# Reshaping a nanobody against a UspA domain protein

Our target is a UspA domain protein: MGRIVVGVDGSDQSIKALRWAVRQAELTGDTVEAVNSWEYPATSWASMMPGLPEDFDPQAVATVALNEALEEALGAEGAARVEKVVVIGNAALTLVERSKGAELLVVGARGYSGFKATLLGSVSLHVTQHATCPVTVVHE

We start from this nanobody: QLQLVESGGGLVQAGGSLRLSCTASGSTLTMGWFRQGPGKEREFVAVISPKGGFTYYVDSVKGRFTISRDNAKNTLYLQMNSLKSEDTAVYYCAAFDVGWTLKIYWGKGTRVTVSS

Here is the predicted structure of the unmutated complex.
């Protein structure tokens, strides 16, 4: 039983990538791990996020977004079968690291209007160059 | 640039209800409400996923407050029921751009006063 890793940032392309990964896993008997990765700005978070309460965990924001993406893509039962991973860290490096020992890494491609996207295209370029397992880039 | 404009604040008697609105232009983001009471630090109230399917509330407002959104109108709502004097605060709308680097947009706030 292998592991398929898919990068999810909530974009339409990442949702299509997620659906593709689940279909692939069903055919191969593999599990699916959906990974969302985000990081604080290079400067201290306090100078970039004034007014955010100290007791509020921004990871909760990423978690509600990931849960919604999974449920939209797969329905409630399908989403429950996917392992969800929310990580603080650089997205490209995180996906490369999690691809170690995986059967497949799946990411969405960046569309031609990619300047509105949060750079999944640059993540796709990096992981295709550096991942240690096969990579599938899912296009529209 | 994303702008957030809150409305709906005012004076209300304890036990009453109020509905706050926040108009946001631009992308569909995770959004939330925060508040700052007199002499207190800003605190979290509620957060809602980009399409409204998932929500999370601070314990003190569960069952009394409902966060919702209408993406066709680019509007976030907070329905506040069974209001208490401790709910008196300036309420702030927030939008979270959780791409690969977290960025937060804040509104100017709307004042809610709950009288006994």
């Amino acid at each position: 039983m292998g592991r398929i890793v898919v990068g999810v940032d909530g974009s339409d392309q990442s949702i299509k990538a997620l659906r593709w990964a689940v279909r692939q896993a069903e055919l191969t008997g593999d599990t699916v791990e959906a990974v969302n990765s985000w990081e604080y700005p290079a400067t201290s978070w306090a100078s970039m996020m004034p007014g955010l309460p100290e007791d509020f965990d921004p990871q909760a924001v990423a978690t509600v977004a990931l849960n919604e993406a999974l449920e939209e893509a797969l329905g409630a039962e399908g989403a429950a079968r996917v392992e969800k991973v929310v990580v603080i860290g650089n997205a490209a490096l995180t996906l490369v690291e999690r691809s170690k020992g995986a059967e497949l890494l799946v990411v969405g491609a960046r569309g031609y209007s990619g300047f509105k996207a949060t750079l999944l295209g640059s993540v796709s370029l990096h992981v295709t160059q550096h991942a240690t397992c096969p990579v599938t880039v899912v296009h529209e | 640039q994303l702008q957030l404009v809150e409305s709906g604040g005012g004076l209300v008697q304890a036990g009453g209800s109020l509905r706050l609105s926040c108009t946001a232009s631009g992308s569909t983001l995770t959004m939330g409400w925060f508040r700052q009471g007199p002499g207190k630090e800003r605190e979290f109230v509620a957060v809602i996923s980009p399409k409204g399917g998932f929500t999370y509330y601070v314990d003190s407002v569960k069952g009394r407050f409902t966060i919702s959104r209408d993406n066709a109108k680019n509007t976030l709502y907070l329905q506040m029921n069974s209001l208490k004097s401790e709910d008196t605060a300036v309420y702030y709308c927030a939008a979270f751009d959780v791409g690969w680097t977290l960025k937060i947009y804040w509104g100017k706030g709307t004042r809610v006063t709950v009288s006994s």

The site combines a helical face of the target, running from P58 to E71, a strand from V35 to E39, and neighboring loops and helices. At the outset, binder residues S49 to F54 gather around target E68, while binder W100 and L102 lie near the strand. Numbering is sequential along each chain and follows no antibody scheme.

Every structure and outcome we discuss is a computational prediction, with no laboratory measurement behind it. Each trial modifies the best design so far, the incumbent, and is compared with it.

## Trial 1: S49R+G53L+F54I+W100P

With S49R+G53L+F54I+W100P, predicted affinity decreases sharply. In the incumbent, binder S49, G53 and F54 all engage target E68, and W100 rests on target D9, A91 and V123. The variant cannot be placed reliably, so we cannot say which change does the damage.

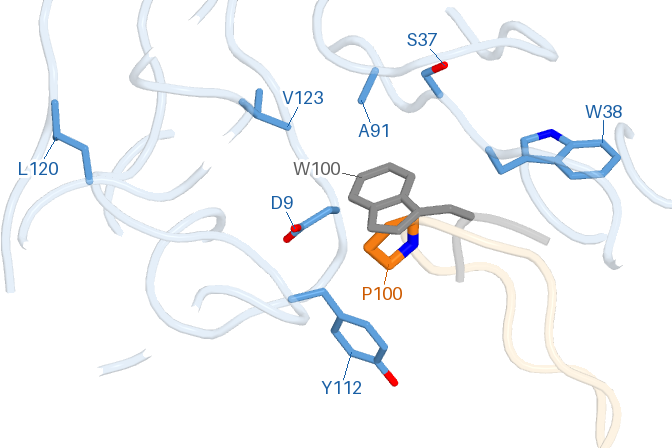
W100P near target D9, A91 and V123, with the old side chain gray, the new one orange and target residues blue. Each close-up shows one of several predicted models, with close polar atoms joined by dashes; the text follows the consensus of the predictions, so the two can differ.

## Trial 2: S49K+V98Y+L102R+I104Y

S49K+V98Y+L102R+I104Y brings a large decrease in predicted affinity. Binder V98 originally touches target V61 and A62, L102 meets target W38, and I104 meets target M49. Larger, more polar replacements may suit these hydrophobic partners poorly, but there is no dependable pose to inspect.

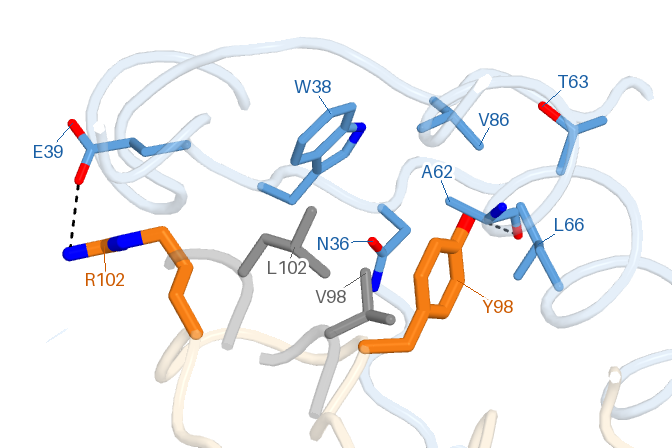
V98Y+L102R near target W38, E39 and A62.

## Trial 3: S49E+F54Y

Try S49E+F54Y, and predicted affinity decreases steeply, leaving the binder's placement uncertain. Binder S49 had hydrogen-bonded to target E68, with F54 lying along the same helix. A glutamate here could repel target E68, although the tyrosine may also contribute.

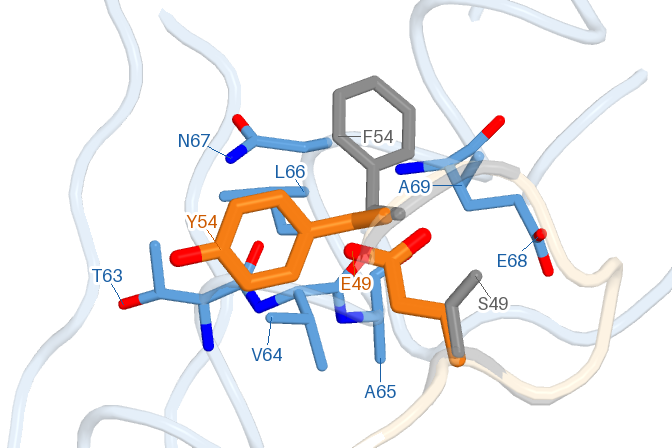
S49E+F54Y laid onto the earlier design's pose, near target V64, N67 and E68.

## Trial 4: T101F+K103Y

With T101F+K103Y, predicted affinity increases greatly. Binder T101 only grazed target E39, and K103 had no consistent partner. Now F101 lies against target E39 and P41, and Y103 joins it on that proline.

Aromatic rings pack well against proline, which plausibly outweighs the contacts lost elsewhere, such as binder I104 with target M49. The credit belongs to the pair, and both changes enter the incumbent.

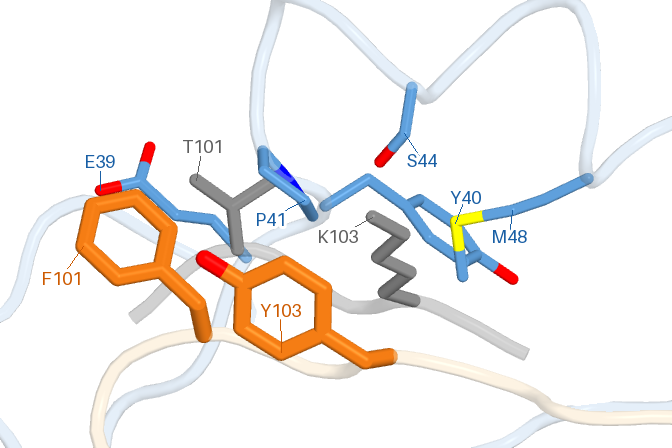
T101F+K103Y near target E39, Y40 and P41.

## Trial 5: G99E

G99E decreases predicted affinity, so we keep glycine. Binder G99 sits lightly against target D9 and N36 to W38, whereas the glutamate brushes target S113, K116 and T118. Neighboring binder W100 loses target G7 and V8. Perhaps a charged side chain fits poorly here and displaces the loop.

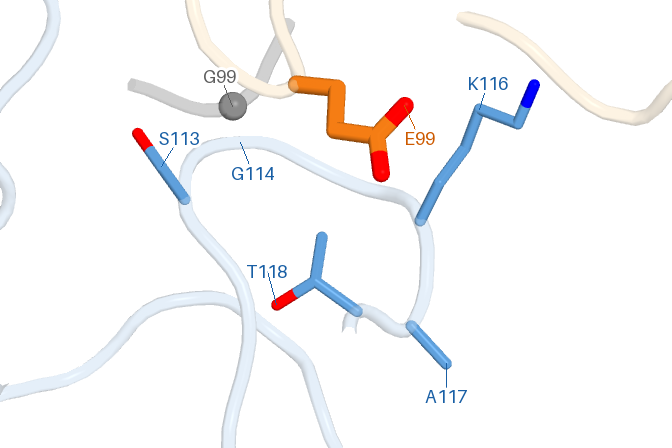
G99E, with the old binder laid onto the new pose, near target S113, K116 and T118.

## Trial 6: S49D+Y56V+D97P+L102G

For S49D+Y56V+D97P+L102G, predicted affinity decreases heavily, and no trustworthy pose emerges. Binder Y56 had touched target A60, D97 target Y112, and L102 target W38, Y40 and P58. Removing that packing could hurt, as could putting binder D49 beside target E68.

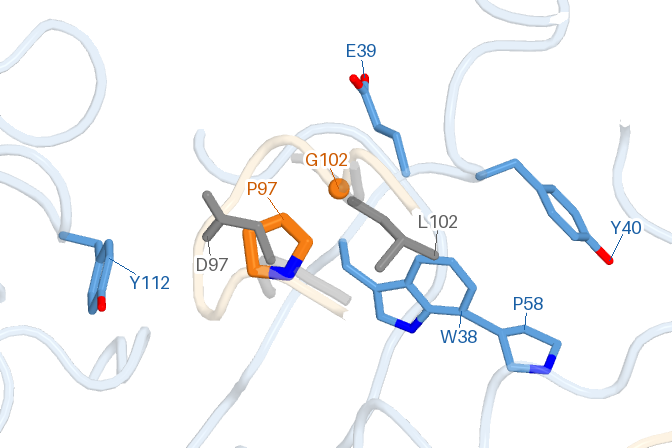
D97P+L102G near target W38, Y40, P58 and Y112.

## Trial 7: I48W+S49M+D97V+F101K

I48W+S49M+D97V+F101K greatly decreases predicted affinity. The binder shifts, and its M49 meets target V61, giving up the serine's hydrogen bond to target E68. Binder K101 retains target E39 but loses P41, W48 finds no stable partner, and V97 stays on target Y112. Binder F34 and F44 also leave target F56, so the cost may be spread widely.

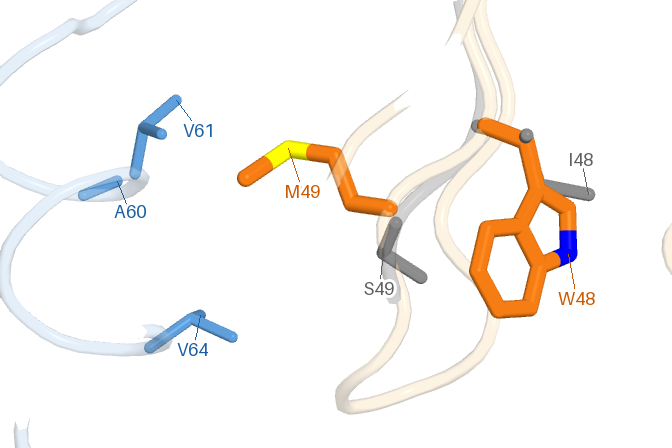
I48W+S49M, with the old binder laid onto the new pose, near target A60, V61 and V64.

## Trial 8: S49R+G53Y

Under S49R+G53Y, predicted affinity decreases sharply. Both original binder residues hydrogen-bond to target E68. You might expect arginine to suit that acid, yet the variant has no reliable placement. One reading is that this turn has too little room for the bulky pair.

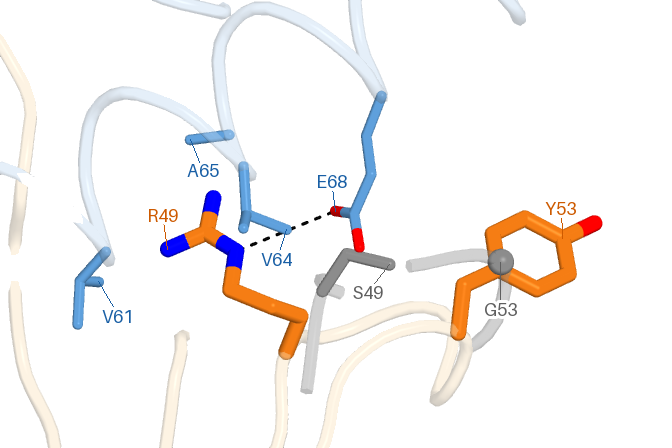
S49R+G53Y near target V64, A65 and E68.

## Trial 9: I104T

I104T produces a decrease in predicted affinity. The binder's isoleucine nestles against target M48 and L52, while threonine only skims L52. A shorter, polar side chain probably covers this oily patch less well.

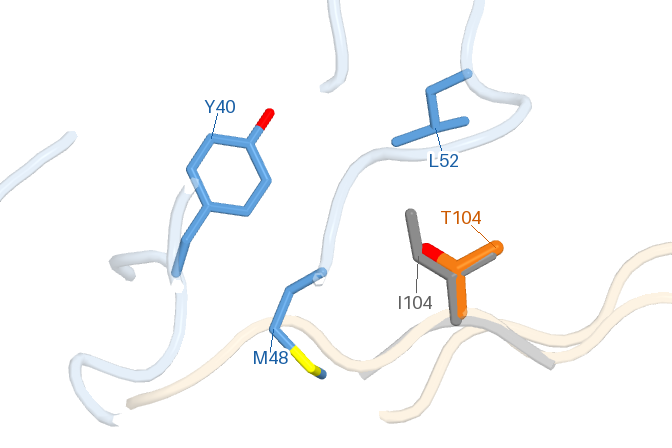
I104T near target Y40, M48 and L52.

## Trial 10: W100F+L102F

With W100F+L102F, predicted affinity decreases. Both binder positions keep their backbone hydrogen bonds to target E39. Binder F100 holds target A91 and V123 but loses G7 to D9, while F102 trades target Y40 for V61. This trial alone cannot separate the two effects.

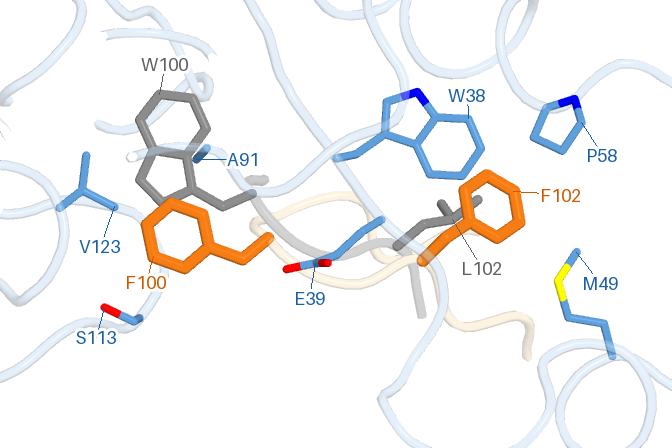
W100F+L102F near target W38, E39, P58, A91 and V123.

## Trial 11: L102I

L102I leaves predicted affinity about the same, and the incumbent stays. Isoleucine loses target Y40 but preserves packing with target W38 and P58 and the backbone bond to E39. A similar aliphatic side chain seems sufficient.

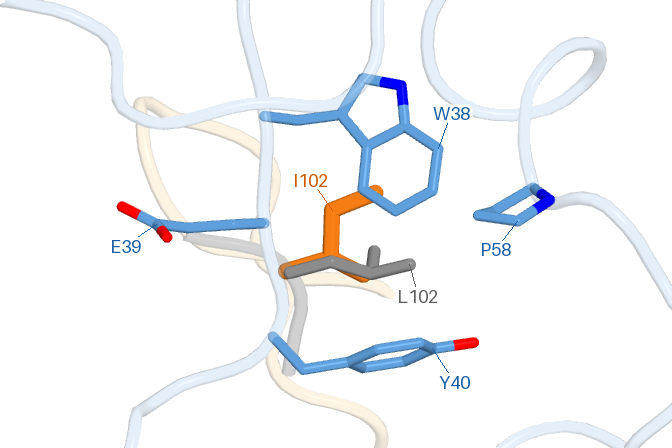
L102I near target W38, E39, Y40 and P58.

## Trial 12: V98E

After V98E, predicted affinity decreases. The side chain moves from target A62 to V61, while binder W100 loses target V8 and binder L102 loses target Y40. A carboxylate is probably a poor match for this nonpolar stretch of helix.

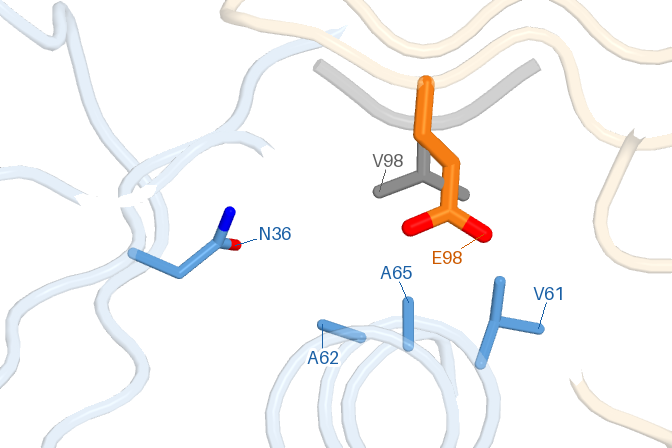
V98E near target V61, A62 and A65.

## Trial 13: S49V+P50S+Y56F+W100N

S49V+P50S+Y56F+W100N gives a large decrease in predicted affinity. The original binder residues reach target partners including E68, A60 and V123. Valine lacks the serine hydroxyl that can bond to target E68, but without a credible pose that explanation stays tentative.

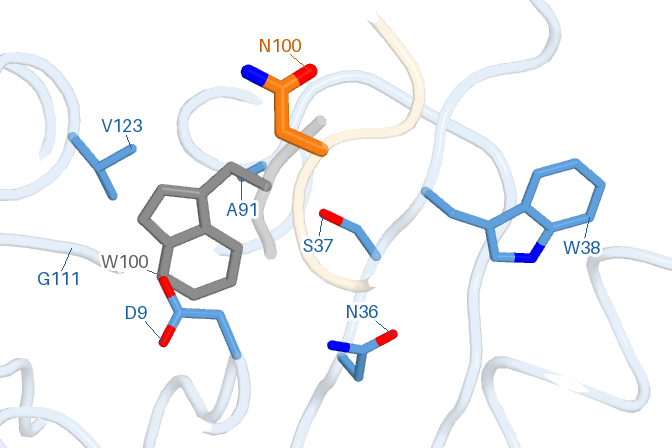
W100N near target D9, A91 and V123.

## Trial 14: W100G

With W100G, predicted affinity is essentially unchanged, and the incumbent keeps tryptophan. Glycine gives up packing against target G7, V8, D9, A91 and V123, yet retains the backbone bond to target E39. Binder F101 also gains target Y40. For all its contacts, the tryptophan ring appears dispensable, which cautions us against blaming its loss for earlier decreases.

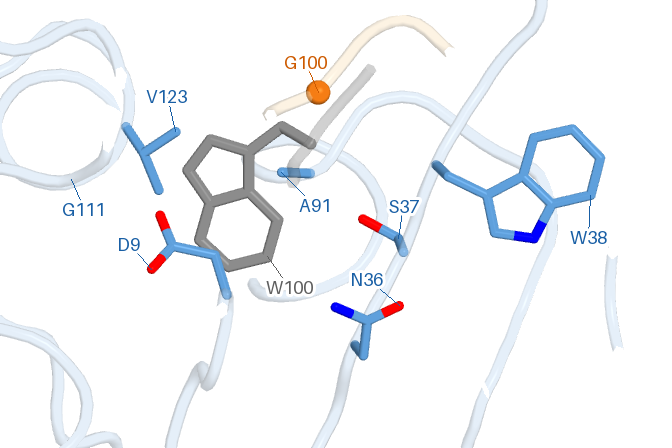
W100G near target D9, W38, A91 and V123.

## Trial 15: T28R

T28R increases predicted affinity and joins the incumbent. Neither side chain contacts the target consistently, so the contacts do not explain the gain. Longer-range attraction to this acidic site is one possibility.

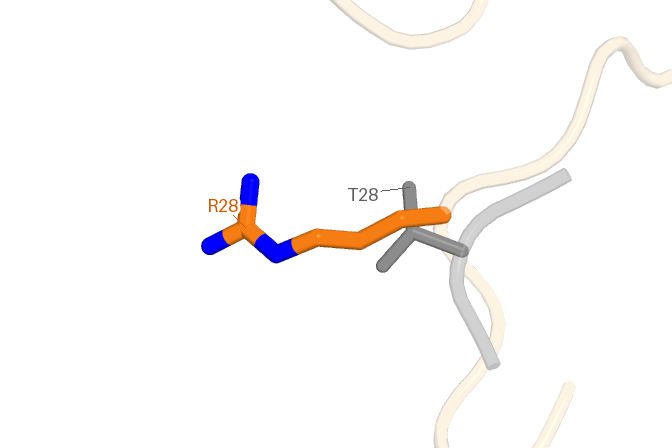
T28R, with no target residue close enough to be drawn.

## Trial 16: T30L+I48L+P50H+G52A

With T30L+I48L+P50H+G52A, predicted affinity increases, and we carry all four changes forward. Binder L30 covers target V64 and A65, where threonine touched V61. Binder H50 makes a backbone hydrogen bond to target E68, which proline only grazed, while A52 exchanges glycine's bond to that acid for packing on target E71. Binder position 48 still has no regular partner.

Elsewhere, binder R28 now forms a salt bridge with target D12. A better fit along the helix may explain the gain, but no single change is isolated.

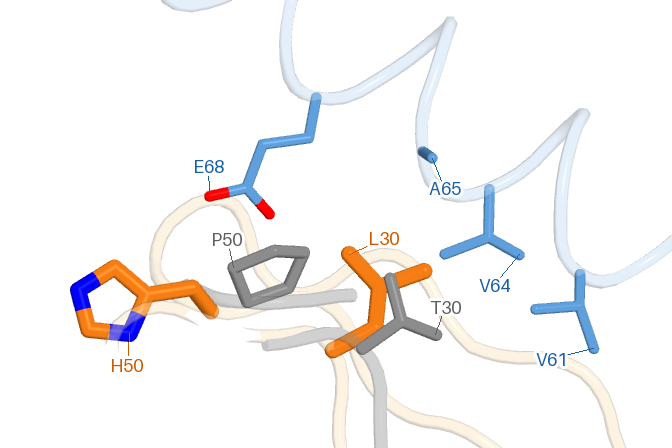
T30L+P50H near target V61, V64, A65 and E68.

## The resulting design: T28R+T30L+I48L+P50H+G52A+T101F+K103Y

This is our best design overall, with a confidently modelled interface and a large increase in predicted affinity over the start.

Its sequence is: QLQLVESGGGLVQAGGSLRLSCTASGSRLLMGWFRQGPGKEREFVAVLSHKAGFTYYVDSVKGRFTISRDNAKNTLYLQMNSLKSEDTAVYYCAAFDVGWFLYIYWGKGTRVTVSS

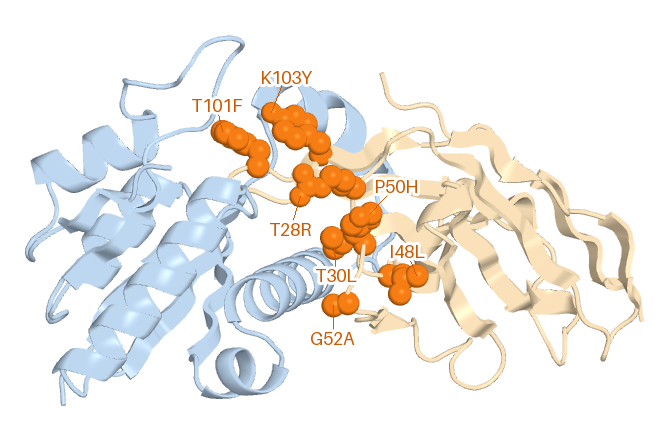
The whole final complex, with the target pale blue, the binder pale orange and side chains that differ from the start as orange spheres.

## What this target wants

Along the target's strand and adjoining loop, the predictions favor an aromatic pair at binder 101 and 103, against target P41. They favor leucine or isoleucine at binder 102, against target W38 and P58. The backbones of binder 100 and 102 bond to target E39, and a large side chain at 100 appears optional. Nearby on the binder, they favor valine over glutamate at 98, glycine over glutamate at 99, and isoleucine over threonine at 104.

Along the helix, they favor a binder turn that hydrogen-bonds to target E68, with binder L30, L48, H50 and A52 supported as a group. Arginine at binder 28 helps in its own right and ends up beside target D12.

They argue against acidic residues at binder 98 and 99, and for caution at binder S49. Every variant replacing that serine has far lower predicted affinity, though each carries other changes too. The safest reading is to keep a small hydrogen-bond donor there, facing target E68.